Minibinder design against a Stappiaceae PAS domain-containing protein

Target, a PAS domain-containing protein from Stappiaceae: MSNNTFVEPLPLSNVESGLAGERAQFLLNTWKDNSGVMIRDSRMTKLSPWLLLTLPSAEPGDVPKITFAGNQTTFRRFFPHALDSEAQKPATSFLPSVYRKGVADAYQTAIRGEPWLDIQRTGNRLGAGVPDMTLQRLLVRFETRSGIVRIFCLMELLEIHEQRDLSDHTRHPHYCPQKPDWHPAYQAMVPPMSERCARIG

Starting binder: MRFARILERLLDMIEPDPAQQRRLARSFRRLIREIGAEAAEVRRRRRRARTPEEREEIEELEEELEFLAEKARNYLEFMEEMSD

Predicted starting complex, target first:
């Protein structure tokens, strides 16, 4: 069944130009400059609070297992106890299926080795108690120096939208009121690194 | 479980400071050793279980300990691969 799409692909040139923020620009440039091999660099270490890493495999229509979630990620902010429950469940089982299905295809692209950029307006798809948000996602496949492969997910929280009626979370799980308004003004709501974005030439 | 709470606190301490990252890596290594010791004790208990219910409870605990160790190792892996 076709659902309303809340995920909009964006051109990777947004990352290269700096429009998608300095963290994304560094991550993609590092990938390009090193042919997908992770480097030992303090700037990469400084990204770790915002990085979410996954296994390089997933069931069709689902997201891969999370192996690392930095403490500044949207994951840790809105699902702070997910790691406690993972002993009995897959890491992604706490995410509603409508969300997992909507974001899954991009992981397959990244697993094949192609970087992927998108923007998402989540609506009520993340479940009760989680606000409607605009998120930017960059997915990049890296191989570590020891030969381990991981998908790096850099998720930027661009905006938390006003919550007036939490019951909306349960009435219409596929609701997405409109396309995200993605442009430089929303980058001011992102951590300071994005404030120094180079202008698009 | 105590190990889950310790792991949660360590995960909240991830910082971009390399010196703090190295101290945190040592804490993860200690946690992994402690989980391993508990898992070994749990495996000894499993061999002595007398009922299906007791065996199932011990197996669930063993699985939880292995899951926590895997999580801790994944984080340690990242910190060691990314650090200067």
């Amino acid at each position: 069944m076709s659902n309303n799409t809340f995920v909009e692909p964006l051109p990777l040139s947004n990352v290269e130009s700096g429009l998608a923020g300095e963290r994304a620009q560094f991550l993609l440039n590092t990938w390009k400059d090193n042919s997908g091999v992770m480097i030992r660099d303090s700037r990469m270490t400084k990204l770790s609070p915002w990085l979410l890493l996954t296994l390089p495999s997933a069931e069709p229509g689902d997201v891969p297992k999370i192996t690392f979630a930095g403490n500044q990620t949207t994951f840790r902010r809105f699902f702070p106890h997910a790691l406690d429950s993972e002993a009995q469940k897959p890491a992604t089982s706490f995410l509603p299926s409508v969300y997992r299905k909507g974001v899954a295809d991009a992981y397959q692209t990244a697993i094949r080795g192609e970087p992927w950029l998108d923007i998402q307006r989540t609506g009520n798809r993340l479940g009760a108690g989680v606000p409607d948000m605009t998120l930017q996602r960059l997915l990049v496949r890296f191989e570590t120096r020891s030969g381990i492969v991981r998908i790096f997910c850099l998720m930027e929280l661009l905006e938390i939208h006003e919550q007036r009626d939490l019951s909306d979370h349960t009435r219409h799980p596929h609701y997405c009121p409109q396309k995200p308004d993605w442009h430089p003004a929303y980058q001011a709501m992102v951590p300071p690194m994005s404030e120094r974005c180079a202008r698009i030439g | 479980m105590r190990f889950a709470r310790i792991l949660e606190r360590l995960l909240d301490m991830i910082e971009p400071d390399p010196a703090q990252q190295r101290r945190l890596a040592r804490s993860f290594r200690r946690l992994i050793r402690e989980i391993g010791a508990e898992a070994a004790e749990v495996r000894r208990r499993r061999r002595r279980a007398r009922t299906p219910e007791e065996r199932e409870e011990i197996e669930e605990l063993e699985e939880e300990l292995e899951f926590l160790a895997e999580k801790a190792r994944n984080y340690l892996e990242f910190m060691e691969e990314m650090s200067d």

All structures and effects on binding were computed, not measured.

Round 1. For the binder carrying p.Tyr75His, predicted association with the target was disfavored relative to the starting design. Tyr75, in helix 3, had rested against target Phe68 and Ala69 and hydrogen-bonded to the Ala69 backbone. The variant could not be placed reliably, perhaps because the shorter histidine could not supply both the packing and the bond. Tyr75 stayed.

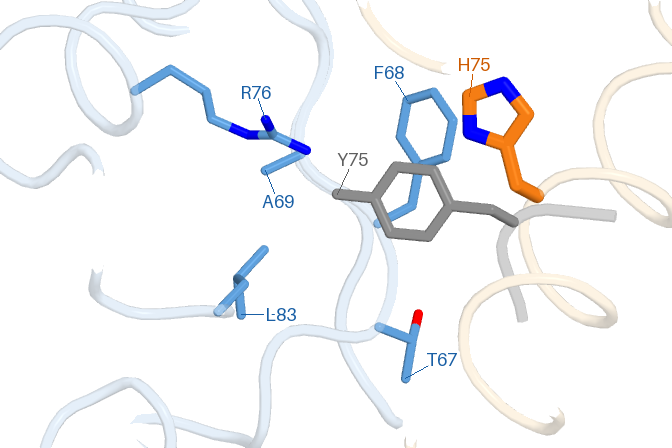
Binder p.Tyr75His near target Thr67, Phe68 and Ala69, with the old side chain gray, the new one orange and target residues blue. Dashes in these pictures mark polar contacts in a single prediction; the text follows the consensus of the predictions, so the two can differ.

Round 2. With p.Glu64Tyr/p.Ser83Thr, modelled binding got better. In helix 3, Glu64 had lacked a stable partner, whereas Tyr64 packed against and hydrogen-bonded to target Ser85. Near the binder's C terminus, Ser83 had made a backbone hydrogen bond to target Arg40, while Thr83 only grazed target Thr45. The tyrosine contact offered a plausible explanation, but neither change was tested alone. Both were carried forward.

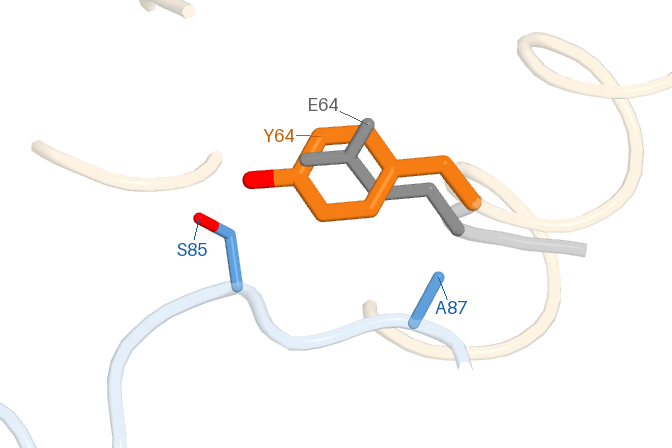
Binder p.Glu64Tyr with target Ser85 and Ala87.

Round 3. Of the best design so far and the p.Met82Asp variant, the better predicted binder was the former, by a wide margin. Met82, at the end of helix 3, had nestled against target Met38, Met44 and Thr45. Aspartate gave no dependable bound structure, probably because a short, charged side chain is costly to bury among methionines. The change was dropped.

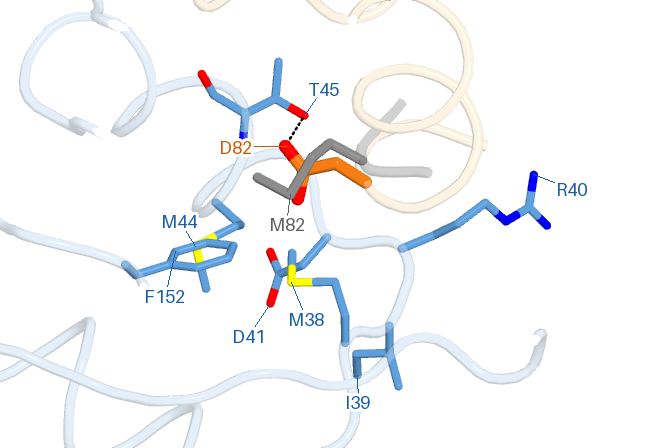
Binder p.Met82Asp among target residues including Met38, Met44 and Thr45.

Round 4. In the binder, p.Phe67His was expected to leave affinity about intact. Phe67, in helix 3, had leaned on target Ser85; histidine instead met target Gln88 and hydrogen-bonded to the backbone of target Ala87. This polar stretch seemed to accept either ring in this design. The change was not adopted.

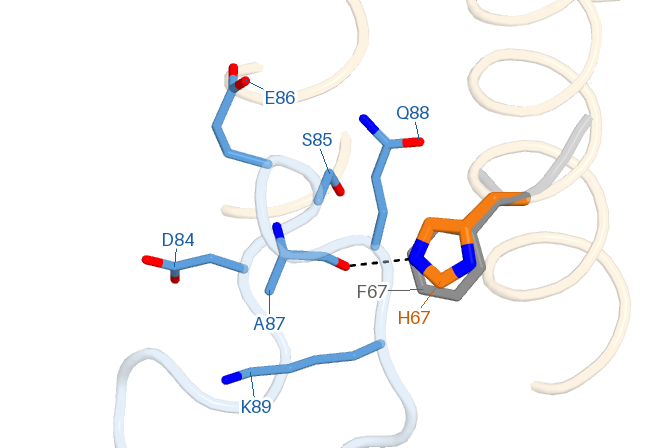
Binder p.Phe67His beside target Ser85, Ala87 and Gln88.

Round 5. For the binder carrying p.Asp12Ala/p.Gln21Pro, computed association was strongly disfavored relative to the best design so far. Asp12, in helix 1, had formed a salt bridge with target Arg76 and a backbone hydrogen bond to target Asn71. Gln21, in helix 2, had just brushed target Thr45 and Ser48. No trustworthy complex emerged. Losing the charge, straining the helix with proline, or both could have been responsible, and neither change was kept.

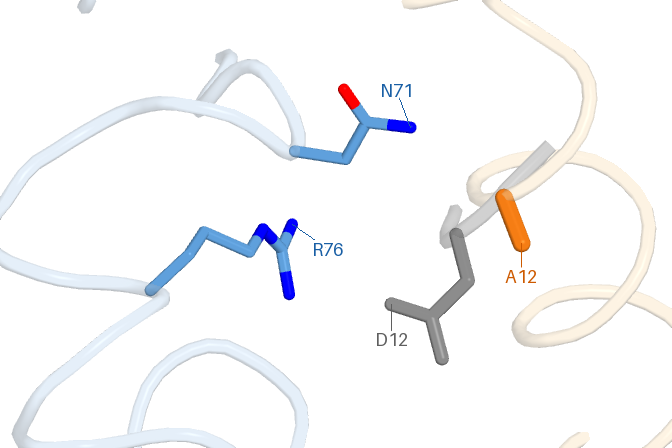
Binder p.Asp12Ala with target Asn71 and Arg76.

Round 6. When it came to p.Met82Arg, predicted binding got much worse. Methionine had fitted against target Met38, Met44 and Thr45, whereas the arginine variant had no convincing placement. Both a short acid and a long base had now fared badly, suggesting a need for nonpolar character rather than length alone. Met82 was retained.

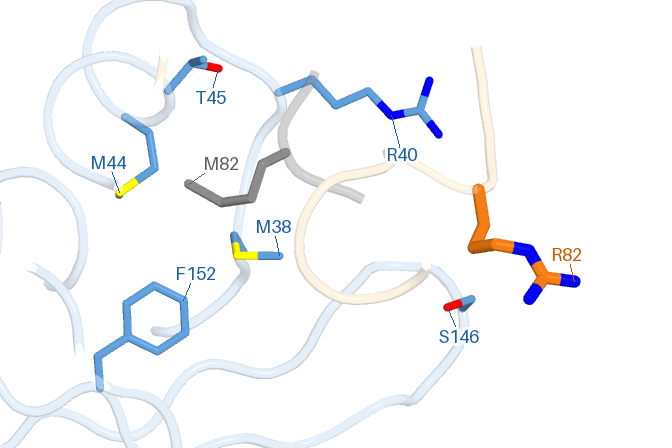
Binder p.Met82Arg laid onto the earlier design's pose, near target Met38, Arg40 and Met44.

Round 7. Between the best design so far and the p.Glu15Asn variant, the better modelled binder was the variant. Glu15, in the loop after helix 1, had made glancing contact with target Thr45. Asparagine skimmed target Thr45, Ser48 and Pro49, contacts too faint to explain the gain. The change was carried forward.

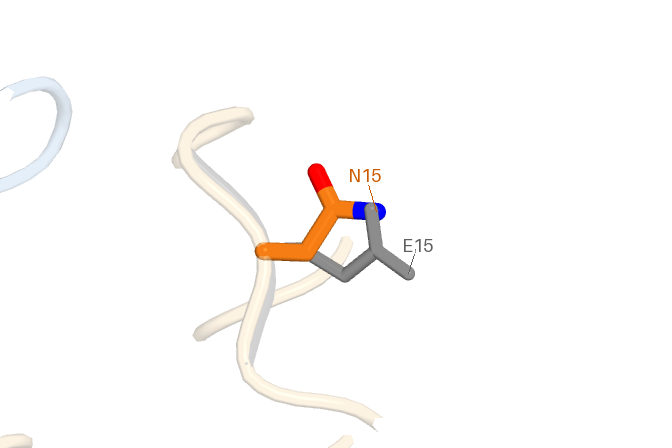
Binder p.Glu15Asn, with no target residue close enough to draw.

Round 8. The change p.Glu8Arg was expected to raise affinity for the target. Glu8, in helix 1, had held its negative charge close to target Asp84, although it also hydrogen-bonded to the backbone of target Ser85. Arginine formed a salt bridge with that aspartate, so the gain likely came from turning repulsion into attraction. Elsewhere, the binder's own Asp84 gained contact with target Ser42, and binder Glu81 lost contact with target Thr144. Arg8 was kept.

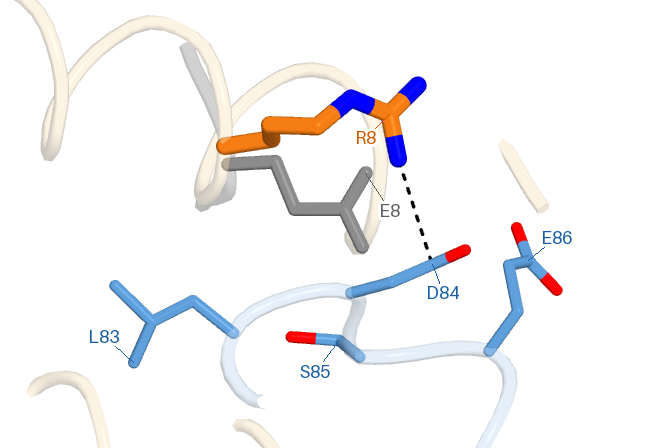
Binder p.Glu8Arg beside target Leu83, Asp84, Ser85 and Glu86.

Round 9. For the updated binder carrying p.Phe67His, predicted association was disfavored relative to the best design so far. Phe67 had by now packed against target Ser85 and Gln88. Histidine again bonded to the backbone of target Ala87, but without that packing. Binder Tyr64 and Leu68 also lost their hold on target Ser85, although binder Arg8 added packing against target Asp84. These losses may explain why a previously neutral change was now costly. Phe67 stayed.

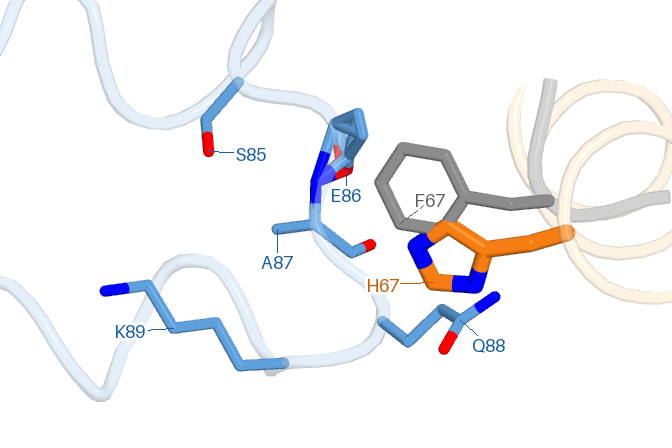
Binder p.Phe67His alongside the target segment from Ser85 to Lys89.

Round 10. With p.Ile14Met/p.Met82His, computed binding got far worse. Binder loop residue Ile14 had lain against target Ser48, Pro49 and Phe68, with a backbone hydrogen bond to target Asn71. Binder Met82 had by this stage settled among target Met38, Leu53, Thr144, Arg150 and Phe152. The variant's bound position was uncertain. A polar ring at 82 may have suited the site poorly, but losing the branched isoleucine could also have mattered. Both changes were discarded.

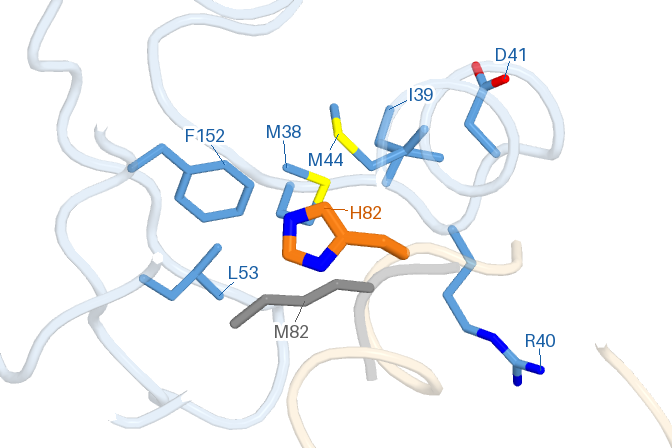
Binder p.Met82His superimposed on the earlier design's pose, with target Met38, Leu53 and Phe152.

Round 11. Of the p.Tyr75Gly variant and the best design so far, the latter was by far the better predicted binder. Glycine removed the ring that had covered target Phe68, along with the hydroxyl available to the backbone of target Ala69, and no reliable complex resulted. Its flexibility may also have weakened helix 3. Tyr75 remained.

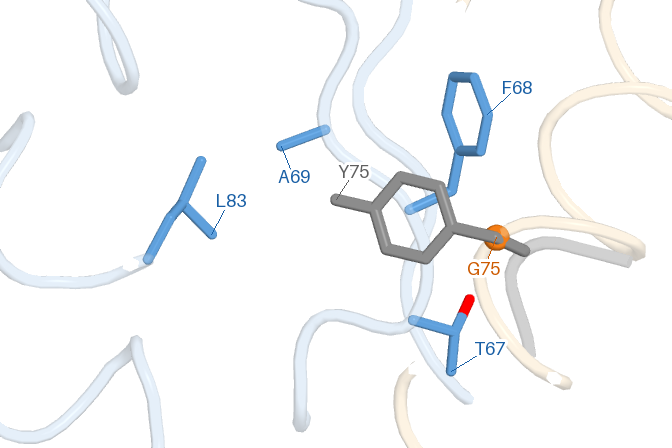
Binder p.Tyr75Gly laid onto the earlier design's pose, near target Phe68 and Ala69.

Round 12. In the binder, p.Glu77Leu was expected to leave affinity essentially unchanged. Leucine preserved this helix 3 position's contact with target Ile148 but gave up the salt bridge to target Arg150. Binder Glu81 traded target Ser146 and Ile148 for Thr144, while binder Met82 left target Leu53 and gained target Met44 and a backbone hydrogen bond with target Asp41. The gains and losses apparently balanced, and Glu77 was retained.

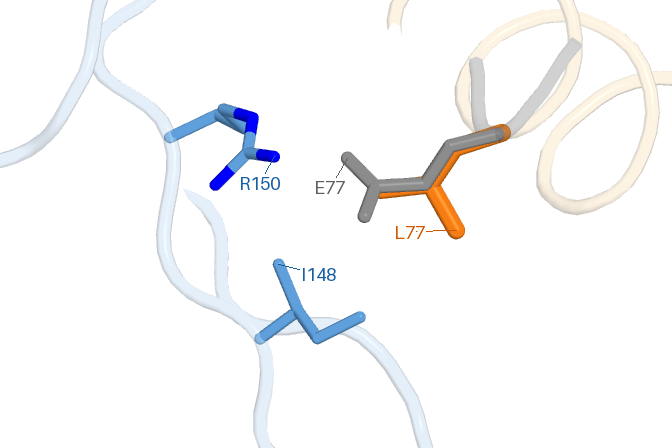
Binder p.Glu77Leu with target Ile148 and Arg150.

Round 13. For the binder carrying p.Pro18Gln, modelled association was less favorable than for the best design so far. Pro18, in helix 2, had lightly touched target Ser42 and Thr45, and glutamine found no lasting partner. Binder Ile14 also lost target Ser48 and Pro49, and binder Pro16 lost that same proline. The rigid Pro18 may therefore have helped position the preceding loop. It was left in place.

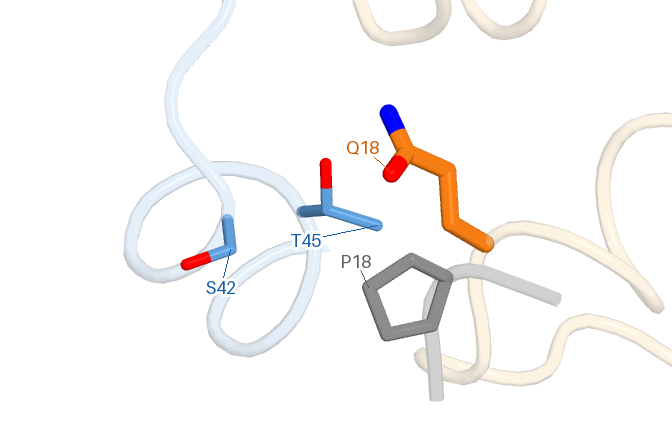
Binder p.Pro18Gln near target Ser42 and Thr45.

Round 14. When it came to p.Tyr75Gln, predicted binding got much worse. Glutamine still touched target Phe68, but hydrogen-bonded to the target backbone at Thr67 instead of Ala69. Binder Leu11 gained packing against target Leu83, and binder Asp84 lost target Ser42. Since histidine had also hurt, though less severely than glutamine or glycine, both an aromatic ring and tyrosine's reach seemed to matter. The change was rejected.

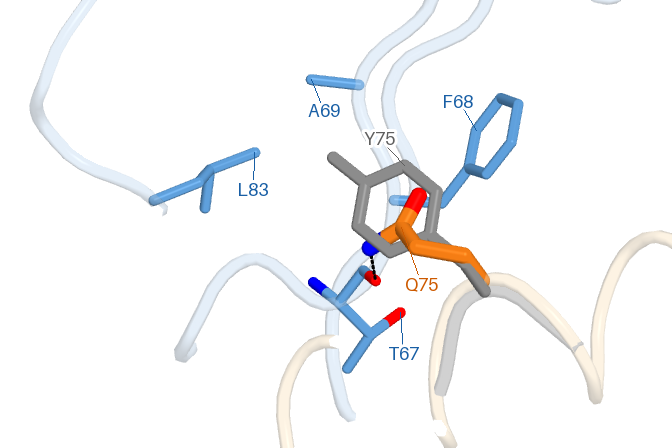
Binder p.Tyr75Gln with target Thr67, Phe68, Ala69 and Leu83.

Round 15. Between the best design so far and the p.Leu11Tyr variant, the better computed binder was the existing design, by a large margin. Leu11, in helix 1, had sat in light contact with target Asn71, Arg76 and Leu83. Tyrosine made no persistent contact, and the binder shifted: its Asp12 lost target Asn71 and Arg76, and its Ile14 lost target Ser48. The larger ring probably did not fit the original arrangement. Leu11 stayed.

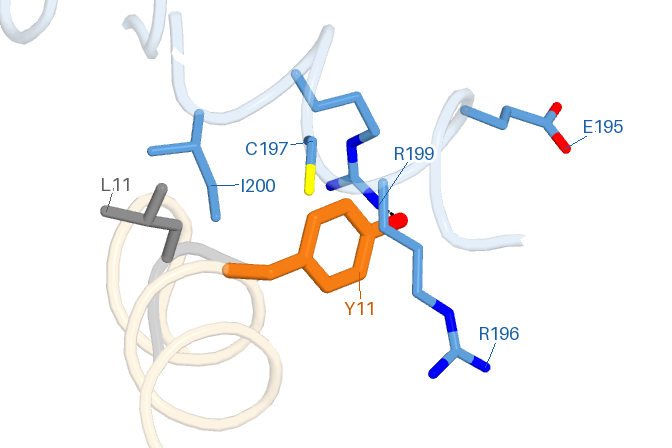
Binder p.Leu11Tyr, with the old binder laid onto the new pose, near target Glu195, Arg196, Cys197, Arg199 and Ile200.

Round 16. The change p.Phe3Ile was expected to raise affinity for the target. Neither side chain at this early helix 1 position engaged the target consistently, so the contacts did not explain the improvement. Ile3 was carried forward.

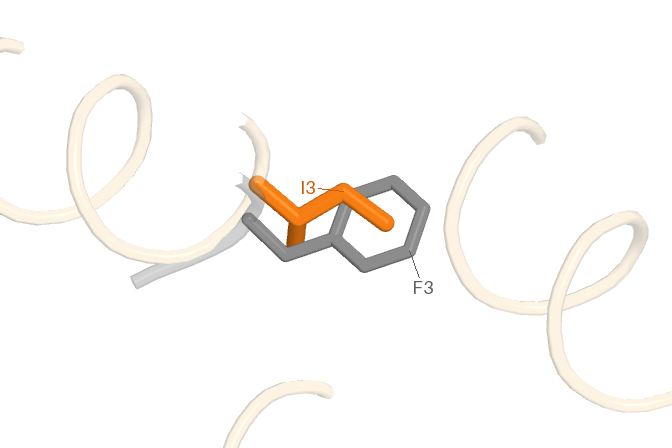
Binder p.Phe3Ile, with no target residue near enough to show.

Round 17. For the updated binder carrying p.Glu77Leu, predicted association was on par with the best design so far. Leucine again kept target Ile148 and lost the salt bridge to target Arg150, which this time hydrogen-bonded to binder Asn74, possibly in compensation. Binder Glu70 lost its salt bridge to target Lys65, and binder Glu81 its contact with target Ile148. The change was not adopted.

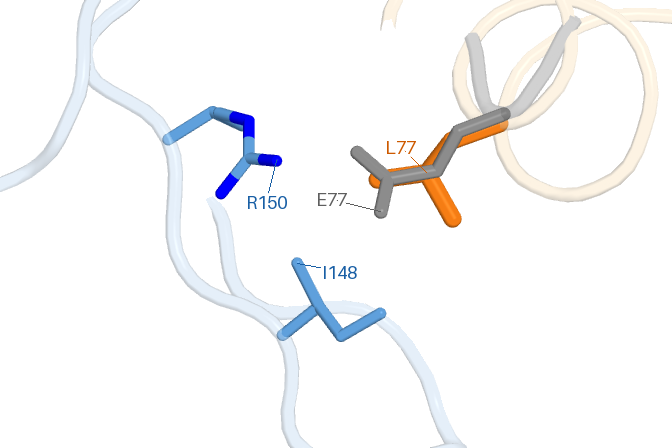
Binder p.Glu77Leu beside target Ile148 and Arg150.

The best design overall came from round 16 and carried p.Phe3Ile/p.Glu8Arg/p.Glu15Asn/p.Glu64Tyr/p.Ser83Thr. It was predicted to bind far better than the starting design, with a confidently modelled interface.

Final binder: MRIARILRRLLDMINPDPAQQRRLARSFRRLIREIGAEAAEVRRRRRRARTPEEREEIEELEEYLEFLAEKARNYLEFMEEMTD

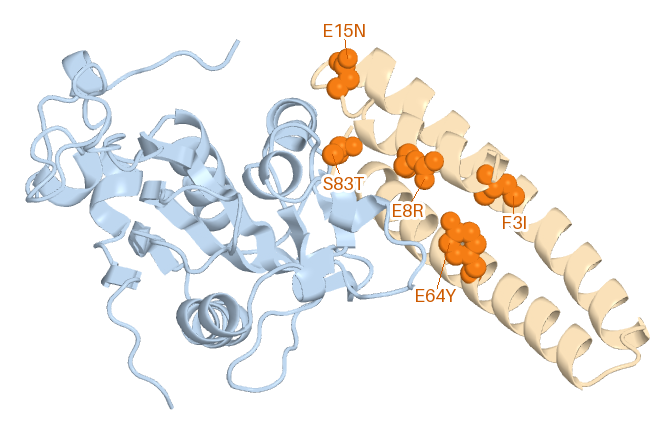
The whole final complex, with the target pale blue, the binder pale orange and side chains that differ from the start as orange spheres.

Overall, the predictions favored an aromatic and nonpolar core on binder helix 3. This comprised Tyr75 against target Phe68 and the Ala69 backbone, and flexible, uncharged Met82 against target Met38, Leu53 and Phe152. Binder Phe78, never varied, also lay against target Leu51, Leu53, Phe68 and Phe152. Binder Ile14 near target Pro49 and binder Asp12 opposite target Arg76 extended the interface, although neither was changed alone.

Around that core, the predictions favored a positive charge at binder position 8, facing target Asp84, along with leucine at 11, proline at 18 and, once Asn15 and Arg8 were present, phenylalanine at 67. Binder Tyr64 and Thr83 helped when introduced together, while Ile3 and Asn15 helped for reasons the contacts did not reveal. Binder position 77 accepted either glutamate or leucine against target Ile148, so its salt bridge appeared dispensable. The predictions argued against giving the binder a charge of either sign at 82, a smaller residue at 75, a bulky ring at 11, glutamine at 18 or an acid at 8.